Student: The target is a DUF4260 family protein from Streptomyces.

Target sequence: MRRRTAWTYRTPWGRTLSATAGLAALYAGVRLGGPRDRLLWTCAVLPDVALLYGAASAPTFDPLPRYAVRPYNVLHSPGVPLVLLGAARAVRSRRPAVAACGWLAHIAVDRAWGYGPRAADGSRL

Starting minibinder: DAYYDFPVAMFTLMMIMKLIVVLEEKYNDPNTSKEIREKVKKHLKDLKEYQKQLENGEDPEKIFLAFVPVAFAATLTL

Predicted structure:
Amino acid sequence: MRRRTAWTYRTPWGRTLSATAGLAALYAGVRLGGPRDRLLWTCAVLPDVALLYGAASAPTFDPLPRYAVRPYNVLHSPGVPLVLLGAARAVRSRRPAVAACGWLAHIAVDRAWGYGPRAADGSRL
Amino acid sequence: DAYYDFPVAMFTLMMIMKLIVVLEEKYNDPNTSKEIREKVKKHLKDLKEYQKQLENGEDPEKIFLAFVPVAFAATLTL
């Protein structure tokens, strides 16, 4: 893989920007659904829940099993939640927009701390 | 309301645990300067205290709000 590291965790500024984006996404979700919206906070946790099956025995899933890399990377890529947010705004639906905000917050914080996309061998980039 | 507290507590605990992992990696990295190592040690102490508070059922909104500035300070040390 020629570009193994994402733009956000190579520098302190990139990491801070990604953490700020995560907080901003969370704040946007709070404005849309309220600070106690269970959908917001659940979707902020949910991308990692599918991998909790083995989490009790491994603190970081490093490396991930090869079969898990693509699903993990899809769940931790901003494309789907950005499309969800855009679609929700286009049809003026608040609940999917709140879900997208939580999901995006998860992704942005992960990238700030080096939990971004995994290499094909399952290792962190 | 107890119903809204659980997802906030879950999210905050997940973030704390993930941050502790990467901070411990930084602390144990032989290339980490003494100054950064001491900052990381302080952040680990604070985060482990917040983890204990969440596990003891203390107010997750209060802990989340206290955690945010520590998380940003810790992010700068990575």
């Amino acid at each position: 893989m020629r570009r193994r590291t994402a733009w956000t965790y190579r520098t302190p500024w990139g990491r801070t920007l990604s953490a700020t984006a995560g907080l901003a996404a969370l704040y946007a979700g709070v404005r849309l659904g309220g600070p106690r919206d269970r959908l917001l906070w659940t979707c902020a946790v949910l991308p990692d829940v599918a991998l909790l099956y083995g989490a009790a025995s491994a603190p970081t899933f490093d490396p991930l099993p090869r079969y898990a890399v693509r699903p993990y990377n899809v769940l931790h890529s901003p494309g789907v939640p950005l499309v969800l947010l855009g679609a929700a705004r286009a049809v003026r639906s608040r609940r999917p927009a709140v879900a997208a905000c939580g999901w995006l917050a998860h992704i942005a914080v992960d990238r700030a701390w080096g939990y971004g996309p995994r290499a094909a061998d399952g290792s962190r980039l | 309301d107890a119903y809204y507290d659980f997802p906030v507590a879950m999210f905050t605990l997940m973030m704390i645990m993930k941050l502790i992992v990467v901070l411990e990696e930084k602390y144990n990295d032989p290339n980490t300067s003494k100054e950064i190592r001491e900052k990381v040690k302080k952040h680990l102490k604070d985060l482990k205290e917040y983890q204990k508070q969440l596990e003891n059922g203390e107010d997750p909104e209060k802990i989340f709000l206290a955690f945010v500035p520590v998380a940003f300070a810790a992010t700068l040390t990575l």

All structures and binding outcomes here are computed predictions, with nothing measured in an assay.

The first mutant carries K18Q, E25N and A71S. Binder K18 forms salt bridges with target D48 and D110 and contacts Y115, binder E25 pairs with target R124, and binder A71 grazes target W113. What happens to complex formation?

Tutor: It is predicted to be strongly disfavoured, so the starting design remains the current lead. Binder Q18 keeps a backbone hydrogen bond to target Y115, but the salt bridges at both 18 and 25 vanish, while S71 changes little. Neutral amides probably compensate these target charges poorly.

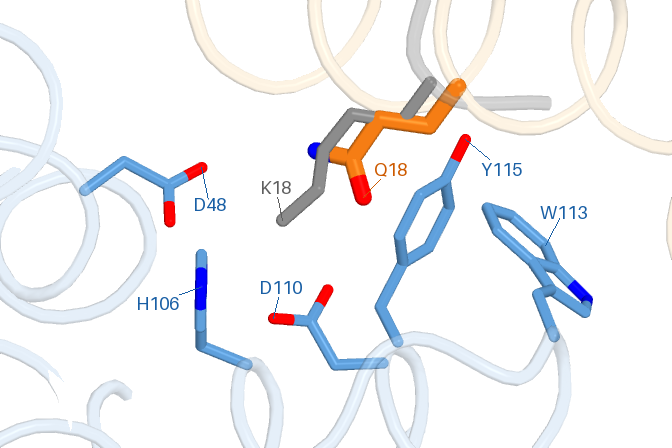
K18Q near target D48, D110 and Y115, with the old side chain gray, the new one orange and target residues blue. The close-ups each come from a single predicted structure, whose polar contacts are dashed; the text counts only contacts that most of the models share.

Student: Binder F11 lies against target W41, A44 and V45, and binder V21 against target T60. Are F11I and V21A positive, negative or null for affinity?

Tutor: Negative, most likely. Binder I11 keeps the same partners, but A21 loses target T60. Both side chains shrink and may fill the interface less well.

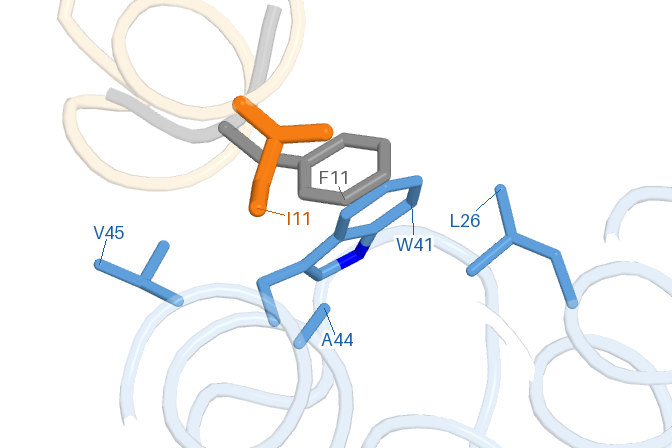
F11I beside target W41, A44 and V45.

Student: How does a mutant with Y3F, K18E and V22F compare with the current lead? Binder Y3 brushes target R38, K18 has its salt bridges, and V22 rests on target Y115.

Tutor: It probably underperforms by a wide margin. No reliable bound arrangement emerges, so new contacts are unknown. Repulsion between binder E18 and the target's aspartates is a plausible cause.

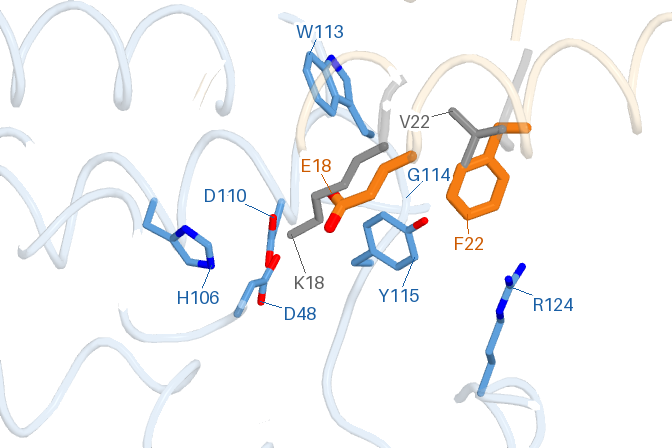
K18E and V22F near target D48, D110 and Y115.

Student: Binder M17 and K42 have no lasting hold on the target. Do M17F and K42E make the association less stable?

Tutor: No, predicted stability is about the same, and neither is kept. Binder F17 only skims target P59 and T60, and E42 makes no firm contact, so little seems to be added.

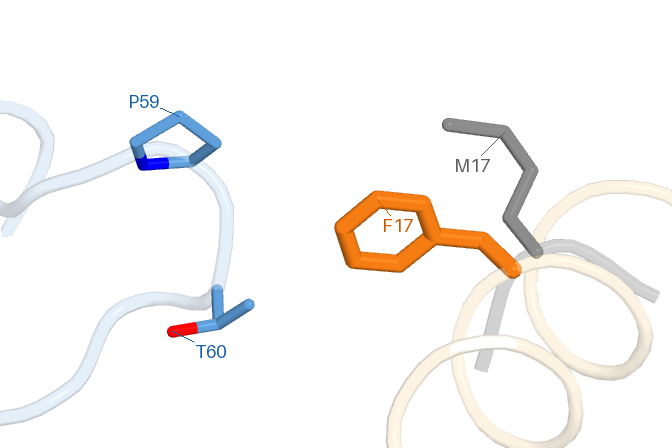
M17F beside target P59 and T60.

Student: Next come P7L, R37K and Y50F. Binder P7 touches target W41, while R37 and Y50, in the binder's second helix, do not engage the target. How would you characterise the outcome?

Tutor: Greatly improved binding is predicted, and this mutant becomes the current lead. Binder L7 reaches target W41, T42 and V45, and binder Y3 gains a hydrogen bond to target T42. Leucine offers more nonpolar surface than proline and suits a helix better. Since K37 and F50 still make no firm contact, L7 is the likeliest contributor, though it is not isolated.

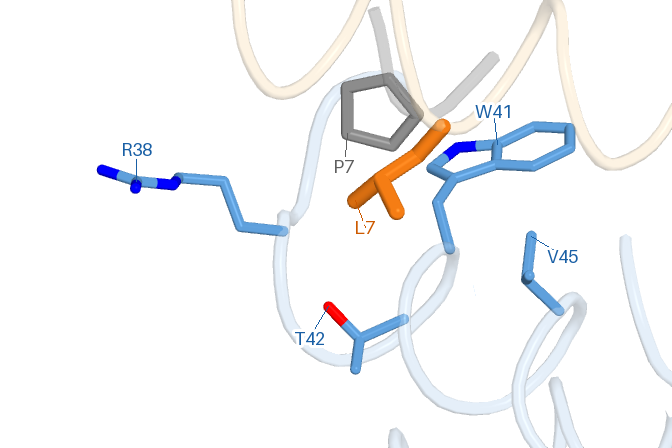
P7L beside target W41, T42 and V45.

Student: Binder K26 has no stable partner on the target, while T75 touches target R15 and hydrogen-bonds to W113. What do K26R and T75V do to complex formation?

Tutor: They are predicted to leave it essentially unaffected, and are not carried forward. Binder R26 stays unengaged, and V75 touches both target residues without the hydrogen bond. Valine resembles threonine in shape, which may matter more here than the hydroxyl.

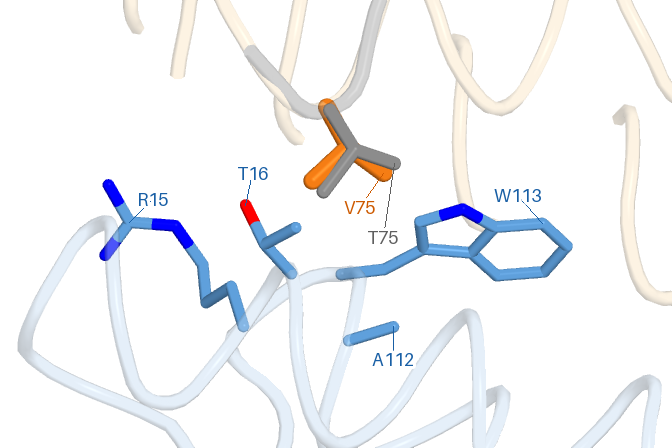
T75V beside target R15 and W113.

Student: How do K18Y, L19F and T75W rate for affinity? All three original binder residues touch target W113, and K18 now also hydrogen-bonds to target H106.

Tutor: Strongly negative, most likely. The prediction cannot place this binder with confidence. The added rings may crowd target W113, and tyrosine cannot supply lysine's charge.

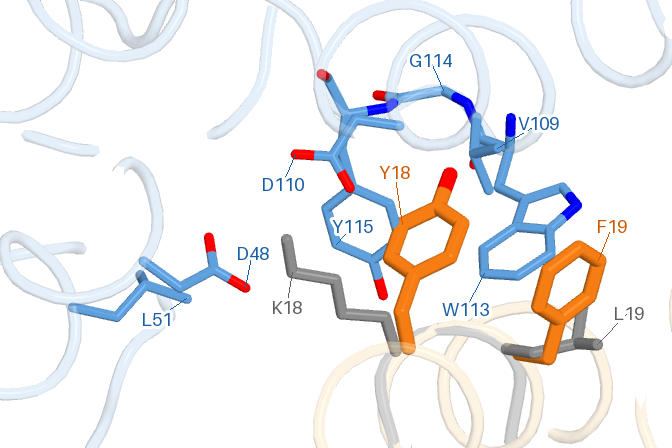
K18Y and L19F laid onto the earlier design's pose, near target D48, D110 and W113.

Student: How do D1E, L7K and L19G compare with the current lead? Binder D1 grazes target R38, L7 covers target W41, T42 and V45, and L19 meets target W113.

Tutor: The mutant probably falls far short. Binder E1 brushes target R36, while K7 and G19 retain only glancing contact with the old partners. Lysine likely suits that largely nonpolar patch poorly, and glycine both removes a side chain and tends to loosen a helix.

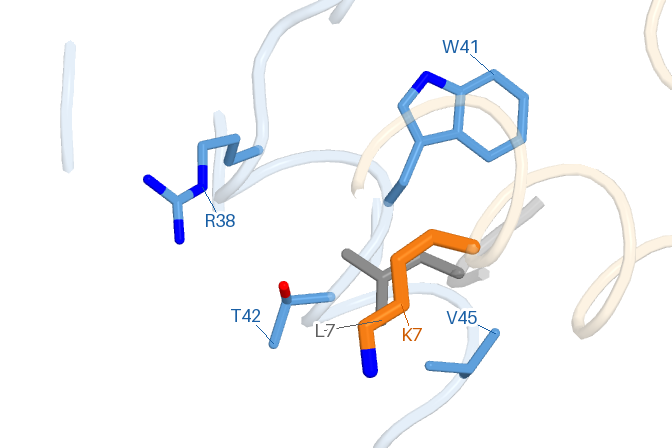
L7K beside target W41, T42 and V45.

Student: Binder V68 touches target L23, and binder L78 touches target R15 and W113. Do V68N and L78F destabilise the association?

Tutor: Yes, it is predicted to become less stable. Binder N68 loses target L23, F78 keeps only W113, and binder F64 and F72 also shed contacts. A polar amide facing leucine may disturb the fit of the binder's third helix.

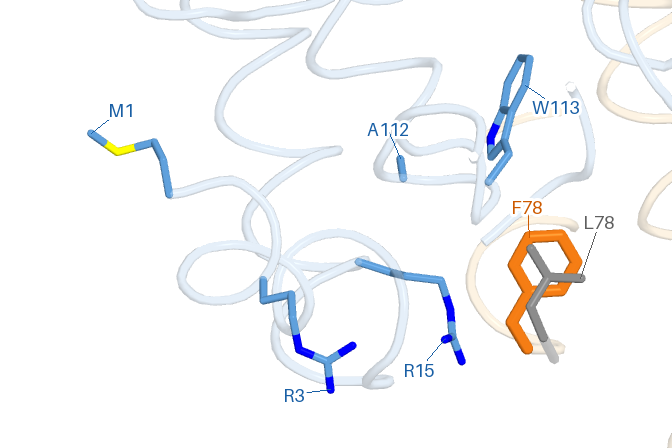
L78F near target R15 and W113.

Student: What is the binding outcome of K18L, V21E and E25G? Binder K18 and E25 hold their salt bridges, and V21 now skims target Y115 and R124.

Tutor: Severely impaired binding is predicted. Binder L18 still meets target Y115, and E21 gains a hydrogen bond to it, but the salt bridges at 18 and 25 are gone. That hydrogen bond seems a poor exchange for the charge pairing.

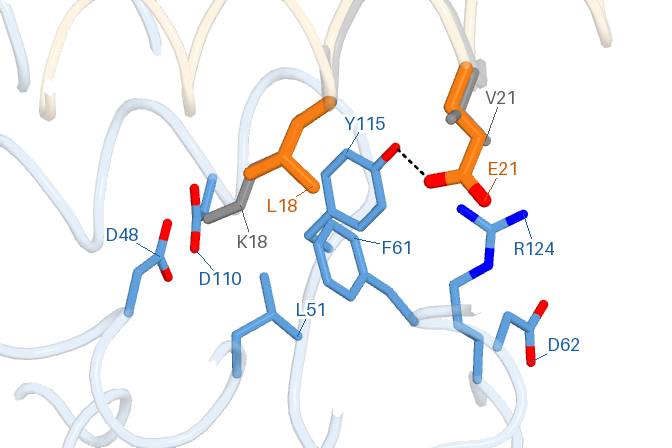
K18L and V21E near target D48, D110, Y115 and R124.

Student: The next mutant has K18M, E25N and F72P. Binder K18 and E25 pair with the target's charges, and F72 lies across target A19, T20 and L23. What do you expect for complex formation?

Tutor: It is predicted to be heavily disfavoured, with no dependable placement of the binder. Methionine approximates lysine's length without its charge, asparagine is also neutral, and proline may distort the binder's third helix. Any of these could contribute.

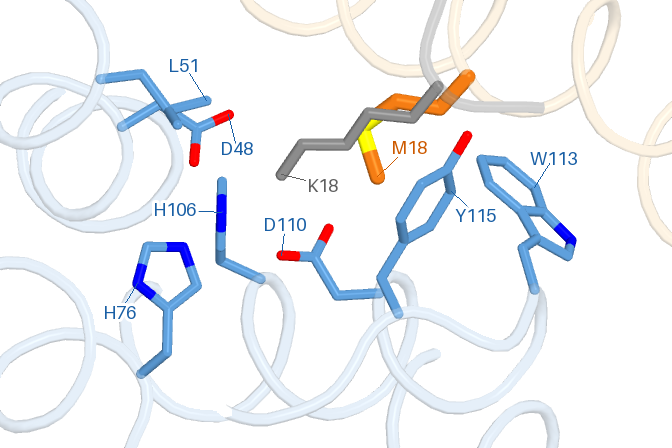
K18M near target D48, H106 and D110.

Student: Neither I16 nor M17 of the binder touches the target consistently. How do I16T and M17F rate for affinity?

Tutor: Positive, most likely, and this mutant becomes the current lead. Binder F17 now settles against target F61, while T16 remains unengaged. The aromatic contact may help, but M17F earlier missed F61 and brought no predicted gain alongside K42E, so any benefit appears to depend on the surrounding sequence.

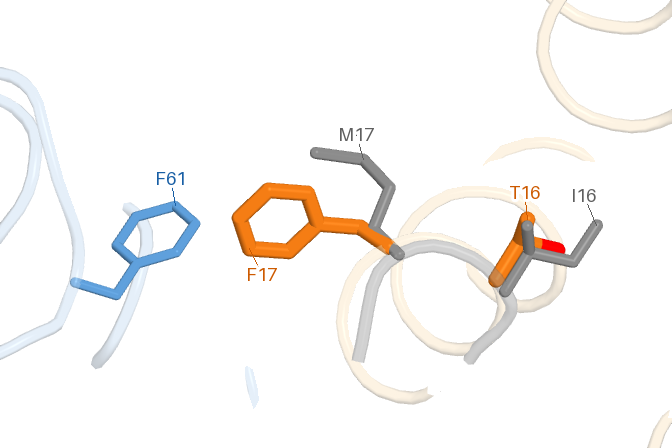
M17F and I16T, with target F61.

Student: How do Y3F, F11P and F64T compare with the current lead? Binder Y3 touches target R38 and hydrogen-bonds to T42, F11 meets target W41 and A44, and F64 meets target L26 and W41.

Tutor: The mutant probably does much worse. Binder F3 loses the hydrogen bond, P11 touches only target V45, and T64 disengages. Binder Y4 and L7 also leave target W41. Uncovering that tryptophan is likely costly, as is a proline within a helix.

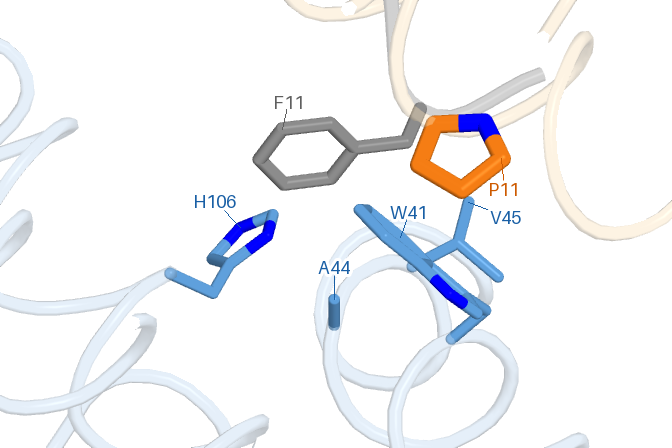
F11P near target W41, A44 and V45.

Student: Do F11Y, K18R and L19M make the association less stable? Binder F11 rests on target W41 and A44, K18 binds target D48, D110 and H106, and L19 touches target W113.

Tutor: Yes, the predicted association is weaker. Binder Y11 and M19 keep their partners, and R18 keeps the salt bridges but loses the hydrogen bond to target H106. Arginine's broader tip may fit less well, though the cost could lie with the other replacements.

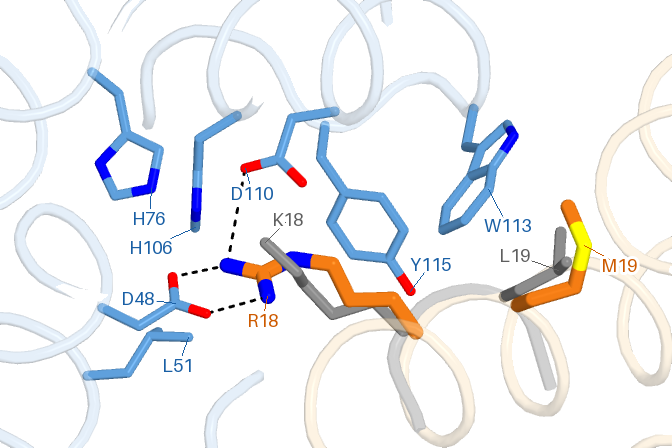
K18R and L19M near target D48, H106, D110 and W113.

Student: How would you characterise M10I, E25P and L76S? Binder M10 touches target V45, E25 pairs with target R124 while close to the like-charged D62, and L76 grazes target T16.

Tutor: Impaired binding is expected. Binder I10 keeps target V45 and S76 brushes target P12, but P25 loses the salt bridge, and binder M14 leaves target L51 and F61. Proline may unsettle the first helix as well as removing a charge.

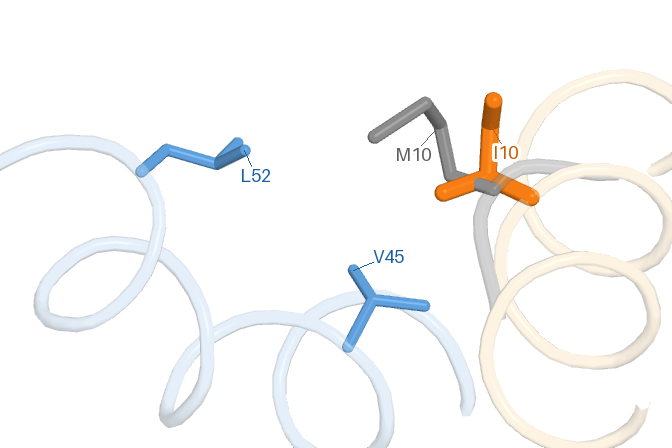
M10I beside target V45 and L52.

Student: Binder D1 now forms a salt bridge with target R38, and L7 covers target W41, T42 and V45. What do D1G and L7M do to complex formation?

Tutor: It is predicted to be about the same, so the current lead stands. Binder G1 gives up the salt bridge, and M7 keeps target W41 and V45. The terminal charge pair seems dispensable, and methionine appears an adequate nonpolar substitute.

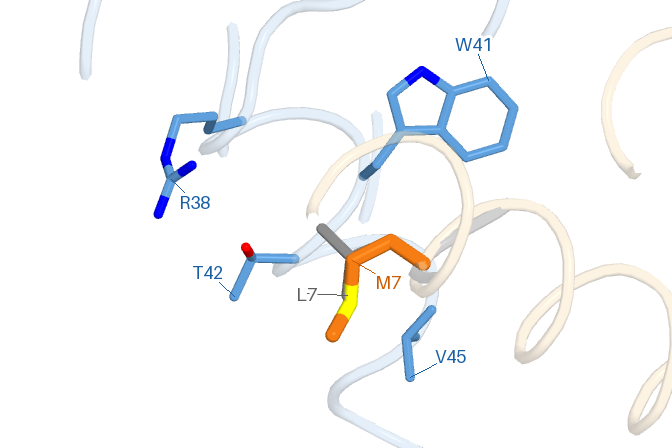
L7M near target W41, T42 and V45.

Student: Binder M15 touches target H106 and W113, while I20 has no regular target contact. How do M15Q and I20Q rate for affinity?

Tutor: Negative, most likely. Binder Q15 keeps only target W113, Q20 stays unengaged, and binder F17 loses target F61. Glutamine may cover those rings less well than methionine, or losing I20 may affect the binder's own fold.

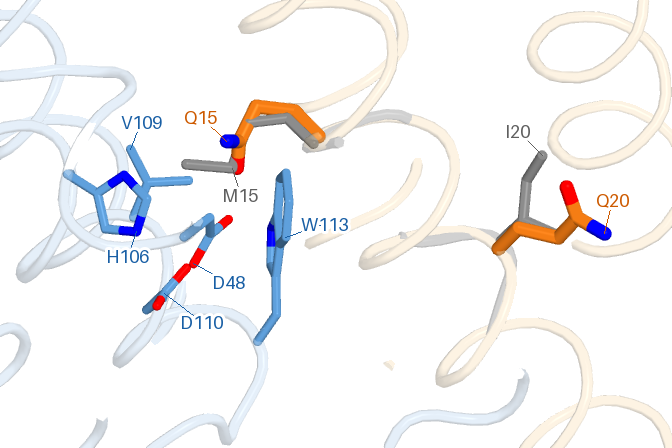
M15Q and I20Q, with target H106 and W113.

Student: Binder E61 forms a salt bridge with target R36, and A71 grazes target W113. How do E61M and A71Y compare with the current lead?

Tutor: The mutant probably underperforms badly. Binder M61 trades the salt bridge for contact with target W41. Binder Y71 hydrogen-bonds to the backbone of target A19 and touches L23, V109 and W113, but binder M14 and M15 lose contacts. The large ring may wedge the partners apart, and the lost charge pair may also matter.

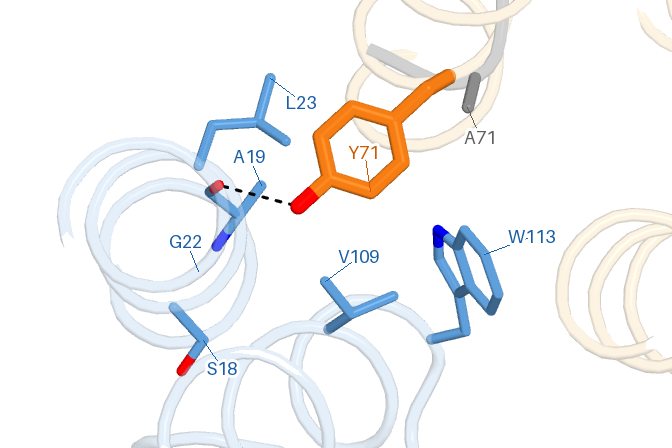
A71Y among target A19, L23, V109 and W113.

Student: Do L19A, E61D and F64L make the association less stable? Binder L19 touches target W113, E61 pairs with target R36, and F64 spans target L26 and W41.

Tutor: Yes, it is predicted to lose stability. Binder A19 still touches target W113 and D61 keeps the salt bridge, but L64 no longer reaches target L26. The shorter side chains probably make a looser fit.

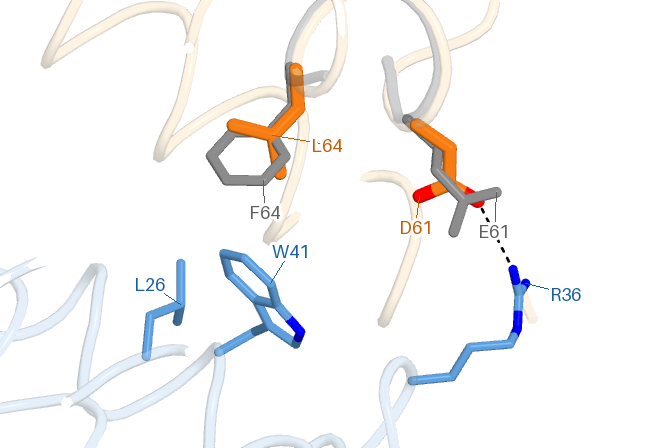
F64L and E61D near target L26, R36 and W41.

Student: Which design is best overall?

Tutor: The one carrying P7L, I16T, M17F, R37K and Y50F. It is predicted to bind far better than the start, with a confidently modelled interface.

Final sequence: DAYYDFLVAMFTLMMTFKLIVVLEEKYNDPNTSKEIKEKVKKHLKDLKEFQKQLENGEDPEKIFLAFVPVAFAATLTL

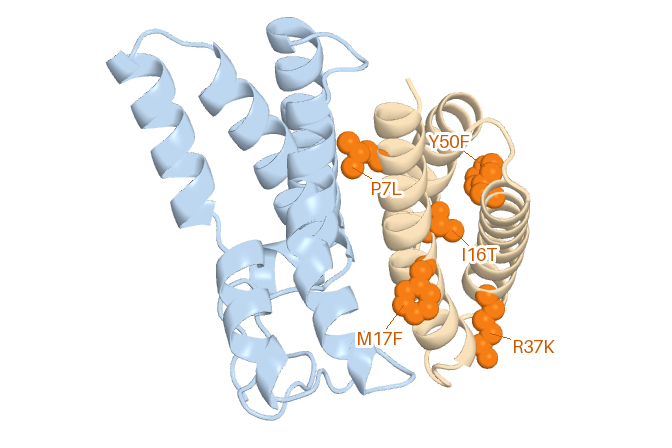
The whole final complex, with the target pale blue, the binder pale orange and side chains that differ from the start as orange spheres.

Student: What does this target want from a binder?

Tutor: The predictions favour lysine at binder position 18, facing target D48, D110 and H106. Every mutant replacing it fares worse, the arginine version least so, although each carries other replacements too. They also favour acidic residues at binder 25 and 61, opposite target R124 and R36.

Around target W41 and V45, they favour leucine or methionine at binder 7 and phenylalanine at 11 and 64. Binder M15 and L19 provide nonpolar cover for target W113, V68 and F72 face target L23, and F17 may help when it reaches target F61. Binder D1 and the hydroxyl of T75 appear optional.

Because the replacements come in groups, individual roles remain inferences. Still, the predictions argue against removing the charge at 18, putting proline or glycine within the contacting helices, shrinking the nonpolar contacts or making them polar, and crowding target W113 with large rings.